Designing a minibinder against ADP-ribosylation factor-like protein 16

The target, ADP-ribosylation factor-like protein 16 from Geminigeraceae: MTSNKQQAFEILFLGASGAGKTLLIRRLKQLVKQVAQRDMTDTMPTTGVEVDKLVIGRLETTVREVGGSFTAVWPNFFSDCHAWCYVIDMSDRVSVSEAAVEFVNVMMHEKMRNKPVLLILNKMDIEVAMTMKELDAKILLNDMTRDLGNRLCVVEASATEGTGMDLVLSTLTSFVDSRCA

The starting minibinder: EDEIIRQAKEILRKFKKSEDGRHRYTARALYRALKRFRENNNPLDLWRFRLLIRFIRDNDDEEVIFRVLRQFDKTYFGDDDEEDFEEFLEEEE

Backbone model:
Amino acid sequence: MTSNKQQAFEILFLGASGAGKTLLIRRLKQLVKQVAQRDMTDTMPTTGVEVDKLVIGRLETTVREVGGSFTAVWPNFFSDCHAWCYVIDMSDRVSVSEAAVEFVNVMMHEKMRNKPVLLILNKMDIEVAMTMKELDAKILLNDMTRDLGNRLCVVEASATEGTGMDLVLSTLTSFVDSRCA
Amino acid sequence: EDEIIRQAKEILRKFKKSEDGRHRYTARALYRALKRFRENNNPLDLWRFRLLIRFIRDNDDEEVIFRVLRQFDKTYFGDDDEEDFEEFLEEEE
């Protein structure tokens, strides 16, 4: 019974509605399954939970997306995941401070504080996206990555353009491989 | 060195004088963040404390601040330490 659970891996995707979680997962599916790119600019808000199964690294991995509209339900999914991603929309200056506080609140939750996390800085609209200097001024990210070291991985990506997705996948692969070691 | 603690005390004193219950909630949340930072001395507690100070100072929308601070674990919105909080503010008076 326990051996099957030790071979399973689950990655939880969190972030505000419209931050790009669904598009990022579609890009991951395309990279892993080598399918043609489709509809990377047309998403609907995720109103519940979506589950995908992908082979990442050497394991069949569950990728779970939880909708961003009701953050109160997020803790219901913390126990089962082994790693998580948090998605911030670099094109949304209004919400970024709120998203950063929410991100840290999840990092500090007792069920999450020891799990690998990838912060994905997603450019939903590259023409108006924040620069990294602008983001750092708002959320103090440079100090955080310096002080936390390997506990916090940060990747810039654009699901609409496809840039950065190979680094997203390679980072998630490293989370899976560390579990298998 | 202790500049962020001074900034936090300024916010706490201002919000303690407010009749708005959302300000009192925000003050308690900031105080708990300060307490955790001082007691645990780890990078994540420090980052959260700094973020809360900036979030509270840079936002004019008290409803947004209140909603964000009420999210998730009760440890962020606890009502324990009320007497300790009042004593902390009076130490500089």
């Amino acid at each position: 019974m326990t051996s099957n659970k030790q071979q399973a891996f689950e990655i939880l995707f969190l972030g505000a509605s419209g931050a790009g979680k669904t598009l990022l997962i579609r890009r991951l599916k395309q990279l892993v399954k080598q399918v043609a790119q489709r509809d990377m600019t047309d998403t609907m808000p995720t109103t519940g939970v979506e589950v995908d199964k992908l082979v990442i690294g050497r394991l069949e991995t569950t990728v779970r997306e939880v909708g961003g509209s009701f953050t109160a339900v997020w803790p219901n999914f913390f126990s089962d995941c082994h790693a998580w991603c948090y998605v911030i929309d670099m094109s949304d200056r209004v919400s970024v401070s709120e998203a950063a506080v929410e991100f840290v609140n999840v990092m500090m939750h007792e069920k999450m504080r020891n799990k690998p996390v990838l912060l994905i800085l997603n450019k939903m609209d590259i023409e108006v996206a924040m620069t990294m200097k602008e983001l750092d001024a708002k959320i103090l990210l440079n100090d955080m990555t310096r002080d936390l070291g390997n506990r916090l991985c940060v990747v810039e990506a654009s699901a609409t353009e496809g840039t950065g997705m190979d680094l997203v996948l390679s980072t998630l692969t490293s989370f899976v491989d560390s579990r298998c070691a | 060195e202790d500049e962020i603690i001074r900034q936090a005390k300024e916010i706490l004193r201002k919000f303690k004088k407010s009749e708005d219950g959302r300000h009192r909630y925000t003050a308690r949340a900031l105080y708990r963040a300060l307490k955790r930072f001082r007691e645990n001395n780890n990078p994540l507690d420090l980052w959260r404390f700094r973020l809360l100070i900036r979030f509270i100072r840079d936002n004019d929308d008290e409803e947004v601040i209140f909603r964000v601070l009420r999210q998730f674990d009760k440890t962020y919105f606890g009502d324990d330490d009320e007497e300790d909080f009042e004593e902390f503010l009076e130490e500089e008076e």

Every structure and outcome here comes from computation, and none from measurement.

The first mutant is p.Ala33Tyr + p.Arg48Leu + p.Val64Tyr. Binder Arg48, in helix 3, lies against target Val104 and Met108 and hydrogen-bonds to Asn105. In helix 4, Val64 grazes target Glu98, while Ala33 in helix 2 makes no lasting contact. In silico, affinity declines relative to the starting design, which we keep. Leu48 retains the nonpolar contacts but cannot make the hydrogen bond, Tyr64 reaches target Glu98 and Val101, and Tyr33 stays clear. The missing bond may matter, but three simultaneous mutations obscure the cause.

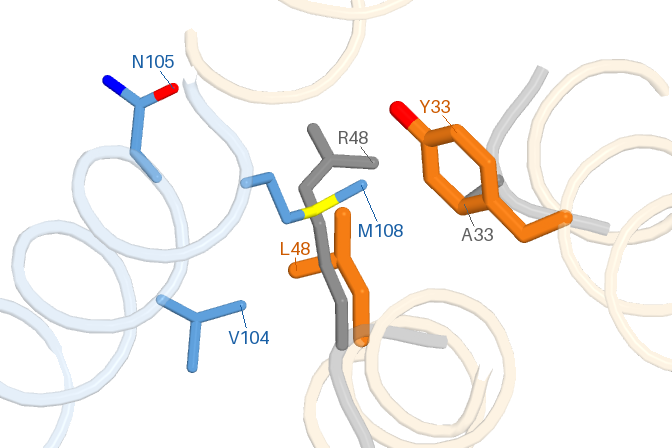
Binder p.Arg48Leu and p.Ala33Tyr with target Val104, Asn105 and Met108; close-ups show old side chains gray, new ones orange and target residues blue. These views use one predicted model apiece and draw its polar contacts as dashes; the text goes by what most predictions agree on, which may be fewer bonds.

Next comes p.Leu44Val + p.Leu51Gly + p.Val68Ile. From binder helix 3, Leu44 touches target Met107, Met108 and Leu148, and Leu51 touches Ala100, Val104 and Ile139. Binder Val68, in helix 4, rests on target Glu98. Modelled binding drops steeply, so the starting design stays. No reliable placement emerges for this mutant. Shrinking two leucines plausibly removes too much hydrophobic packing, though Ile68 could contribute.

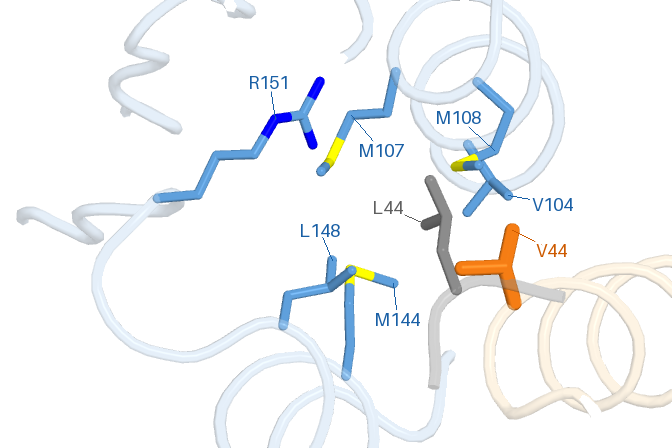
Binder p.Leu44Val with target Val104, Met107, Met108, Met144, Leu148 and Arg151.

Consider p.Val64Tyr + p.Gln71Lys + p.Asp84Glu. Binder Val64 only brushes target Glu98, binder Gln71 in helix 4 hydrogen-bonds to target Thr71 and Glu102, and binder Asp84 in helix 5 has no regular partner. The combination is expected to bind more tightly and becomes the best design so far. Tyr64 now hydrogen-bonds to target Glu98, Lys71 forms salt bridges with Glu98 and Glu102, and Glu84 remains uninvolved. A hydroxyl and a positive charge probably suit this acidic patch, although no single mutation can claim the gain.

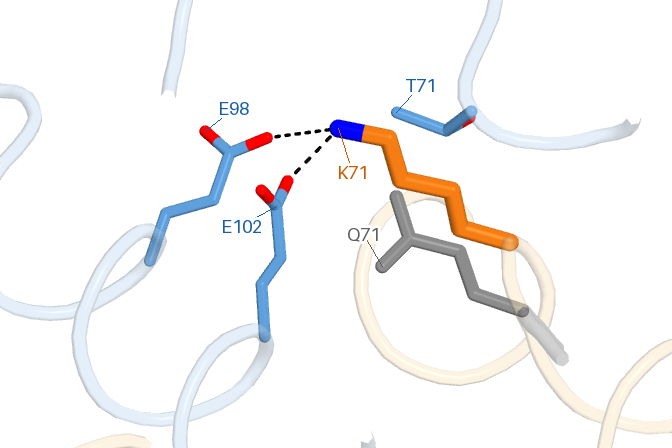
Binder p.Gln71Lys with target Thr71, Glu98 and Glu102.

On that background we examine p.Leu44Phe + p.Thr75Asp + p.Phe77Leu. Binder Leu44 sits against target Met107, Met108 and Leu148. In helix 4, Thr75 skims target Ala72 and Pro75, and Phe77 leans on target Asn105. Relative to the best design so far, predicted association weakens greatly, and the mutant is dropped. Phe44 keeps leucine's partners and adds target Arg151, but Asp75 and Leu77 lose touch, and binder Trp47 loses several contacts. Detachment at the end of helix 4 or disturbance by the larger ring could be responsible.

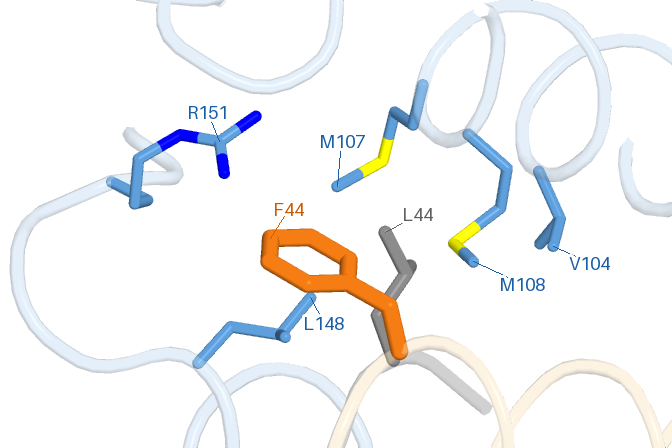
Binder p.Leu44Phe with target Val104, Met107, Met108, Leu148 and Arg151.

With p.Arg48Val, a single residue changes. In the current design, binder Arg48 lies across target Val104 and Met108. Predicted affinity diminishes, so arginine stays. Val48 touches the same pair, but neighbouring Trp47 separates from target Leu141, Leu148 and Leu152. A short, branched side chain, less favorable in a helix, may seat this segment less well.

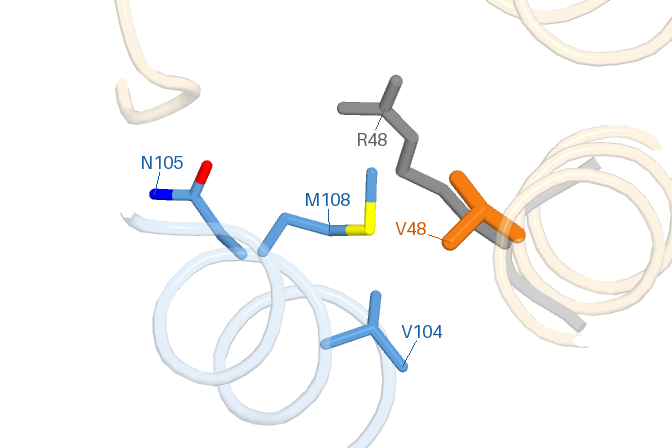
Binder p.Arg48Val with target Val104, Asn105 and Met108.

Turn to p.Arg36Phe in binder helix 2, where the arginine touches target Met108. The computed result is that binding deteriorates, and we retain Arg36. Phe36 finds no consistent partner, and binder Trp47 again leaves the same three target leucines. Arginine's long, flexible chain perhaps reaches the methionine where a rigid ring cannot.

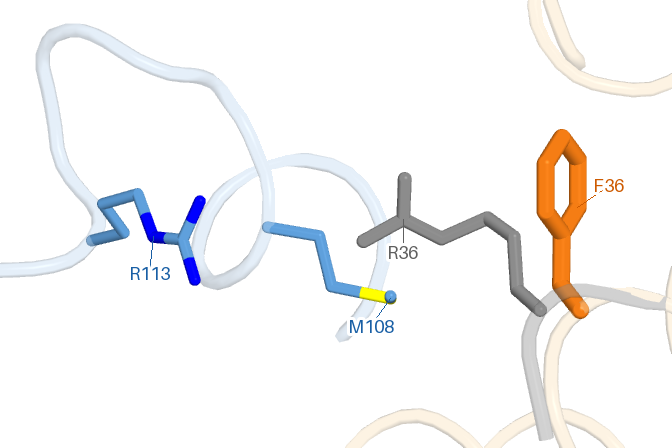
Binder p.Arg36Phe with target Met108 and Arg113.

Now take p.Val68Ala. Binder Val68 rests on target Glu98, between Tyr64 and Lys71 along helix 4. In silico, affinity improves greatly, making this the best design so far. Ala68 still touches Glu98. Farther away, binder Trp47 gives up target Phe103 and a backbone hydrogen bond to Ile139, while gaining contact with Leu140 and Asp143 and a hydrogen bond to Asp147. Alanine favors helices, and its small size may let the binder settle more comfortably against the glutamate, though the local contacts alone do not explain so large a gain.

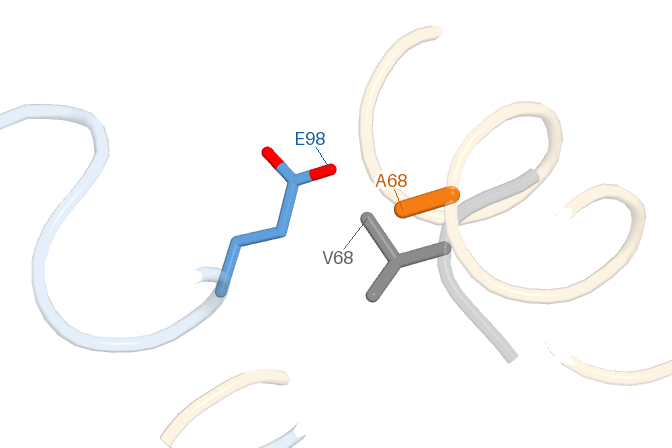
Binder p.Val68Ala with target Glu98.

We next apply p.Arg48Leu alone to this alanine-bearing design, in which binder Arg48 covers target Val104 and Met108 and hydrogen-bonds to Asn105. Binding falls sharply, according to the prediction, and the mutation is discarded. Leu48 holds only Met108, the binder shifts, and its Trp47 loses the bond to target Asp147. Since valine also fares worse here, the position seems to need arginine's reach, with carbons to cover the hydrophobic surface and a polar tip available for Asn105.

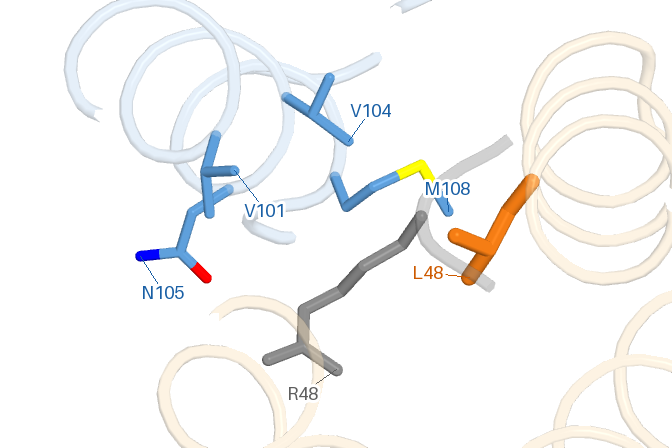
Binder p.Arg48Leu with target Val101, Val104, Asn105 and Met108.

The mutant p.Pro43Ile + p.Trp47Ser + p.Phe72Tyr involves two binder helices. In helix 3, Pro43 grazes target Leu148, while Trp47 spreads over Leu140, Asp143, Met144 and Asp147, hydrogen-bonding to the last. In helix 4, Phe72 covers target Glu98, Val101 and Glu102. These mutations are expected to leave binding far looser, and none is kept. Ile43 meets target Asp147 and Leu148 and Tyr72 hydrogen-bonds to Glu102, but Ser47 scarcely reaches Met144. Losing the broad indole ring is a likely cause, though it is not tested alone.

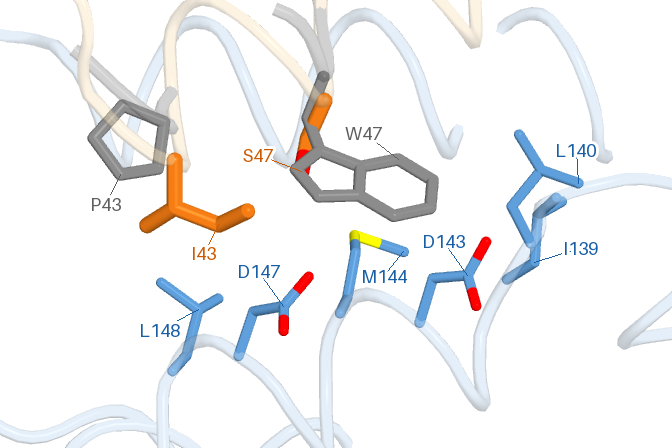
Binder p.Trp47Ser and p.Pro43Ile with target Ile139, Leu140, Asp143, Met144, Asp147 and Leu148.

In p.Arg54Asn, the original helix 3 arginine hydrogen-bonds to the backbone of target Ala137 and Lys138 and lies against Leu140. Predicted association is about the same as for the best design so far, which remains in place. Asn54 preserves only the Lys138 bond, suggesting that a shorter hydrogen-bonding side chain suffices. Binder Trp47 also trades its bond to target Asp147 for the earlier one to Ile139, so that particular arrangement appears dispensable.

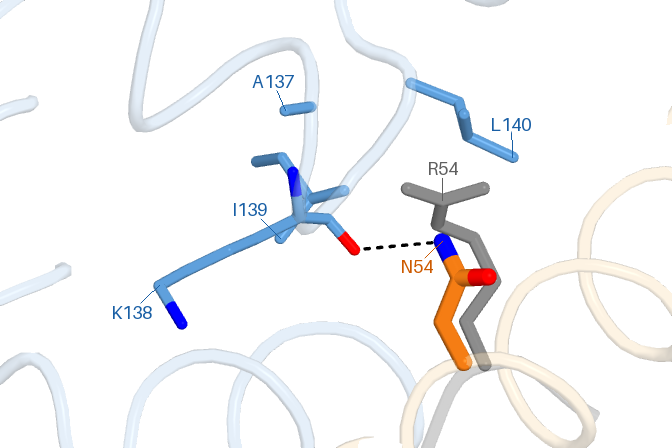
Binder p.Arg54Asn with target Ala137, Lys138, Ile139 and Leu140.

Next is p.Leu52Gly, also in binder helix 3, where the leucine meets target Val101. Computed affinity is greatly diminished, so leucine stays. Gly52 makes no lasting contact, and the binder changes position. Glycine probably costs twice, removing a hydrophobic partner for the valine and making the helix less stable.

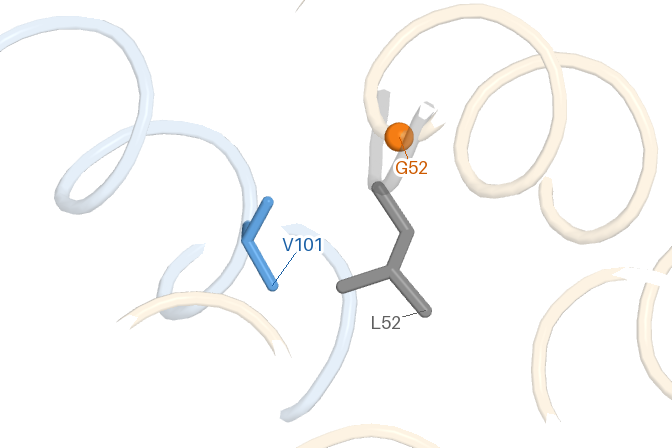
Binder p.Leu52Gly with target Val101.

Consider p.Trp47Ser + p.Arg48Leu + p.Arg50Ala. Binder Trp47 spans target Leu140, Asp143, Met144 and Asp147, Arg48 engages Val104, Asn105 and Met108, and Arg50 forms a salt bridge with Asp147. The prediction is that binding deteriorates severely, and we set the mutant aside. It has no dependable bound arrangement, so new contacts cannot be assigned. Since p.Arg48Leu is already costly alone, we cannot tell what the other two mutations add.

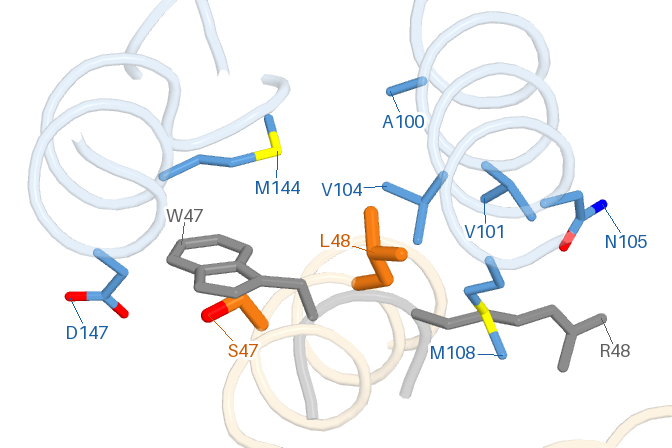
Binder p.Arg48Leu and p.Trp47Ser, overlaid on the earlier design's pose, with target Ala100, Val101, Val104, Asn105, Met108, Met144 and Asp147.

Then comes p.Glu10Arg + p.Trp47Ser + p.Phe72Tyr. Binder Glu10, in helix 1, has no regular target partner, Trp47 lies over the target surface around Met144, and Phe72 covers Glu98, Val101 and Glu102. In silico, affinity declines steeply, leaving the best design so far unchanged. Arg10 stays uninvolved and Ser47 makes only glancing contacts. Tyr72 hydrogen-bonds to both target glutamates but leaves Val101, while binder Lys71 loses its salt bridge to Glu102. The missing tryptophan is again suspect, but tyrosine may also compete with the lysine.

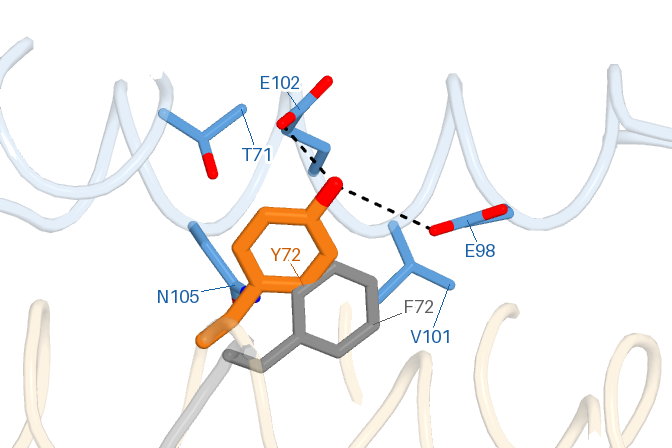
Binder p.Phe72Tyr with target Thr71, Glu98, Val101, Glu102 and Asn105.

The mutation p.Phe72Asn changes only the binder ring lying over target Glu98, Val101 and Glu102. Modelled binding drops a long way, and phenylalanine is retained. Asn72 just brushes target Glu102 and Asn105. A small amide apparently cannot replace the ring's coverage of the valine and the glutamates' carbon chains.

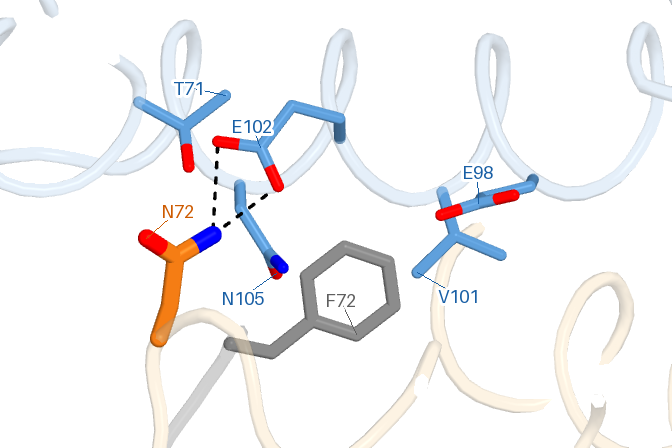
Binder p.Phe72Asn with target Thr71, Glu98, Val101, Glu102 and Asn105.

With p.Phe72Thr, we start from the same binder phenylalanine and its target partners Glu98, Val101 and Glu102. This mutant is expected to bind much less tightly and is not kept. Thr72 touches target Glu102 and hydrogen-bonds to Asn105, yet loses Glu98 and Val101. Every replacement tried here leaves Val101, which suggests that nonpolar coverage matters more than an added hydrogen bond.

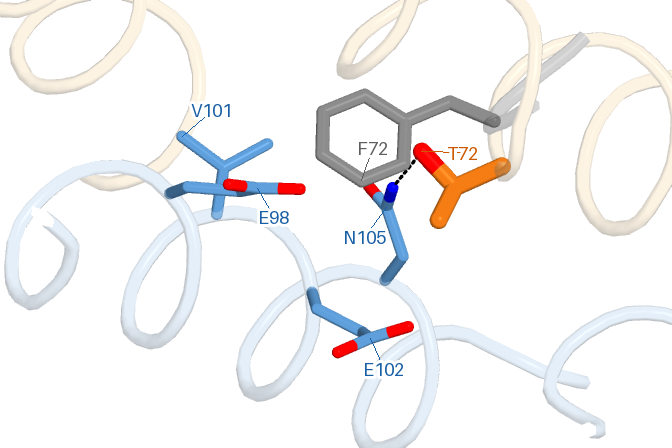
Binder p.Phe72Thr with target Glu98, Val101, Glu102 and Asn105.

The best design overall carries p.Val64Tyr + p.Val68Ala + p.Gln71Lys + p.Asp84Glu. It is predicted to bind far better than the start, with a confidently modelled interface.

Its sequence: EDEIIRQAKEILRKFKKSEDGRHRYTARALYRALKRFRENNNPLDLWRFRLLIRFIRDNDDEEYIFRALRKFDKTYFGDDDEEEFEEFLEEEE

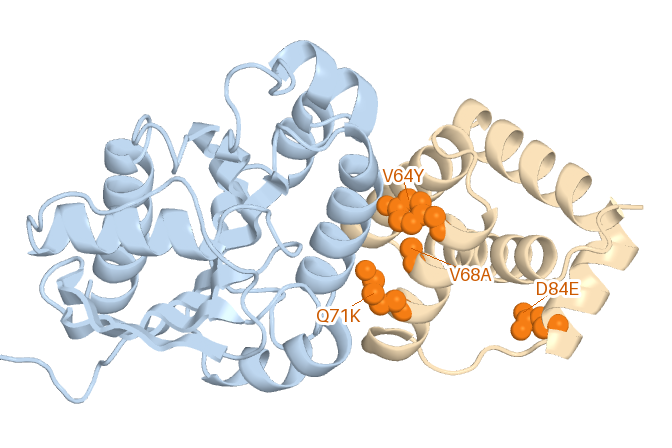
The whole final complex, with the target pale blue, the binder pale orange and side chains that differ from the start as orange spheres.

For this target, the predictions favor an interface carried by binder helices 3 and 4. Helix 3 should offer substantial nonpolar side chains: Leu52 for target Val101 and, on evidence from combined mutations, Leu44 for Met107, Met108 and Leu148, Trp47 for the surface around Met144, and Leu51 for Ala100 and Ile139. Long arginines are favored at binder 48, over target Val104, Asn105 and Met108, and at binder 36 in helix 2. Binder position 54 accepts either arginine or asparagine against the target backbone.

On helix 4, the predictions favor a small alanine at 68 and phenylalanine at 72, with Tyr64 and Lys71, supported only as part of a group, serving the acidic patch of target Glu98 and Glu102. They argue against glycine at binder 52, shorter aliphatic residues at 48, phenylalanine at 36, small polar residues at 72 and, probably, serine at 47.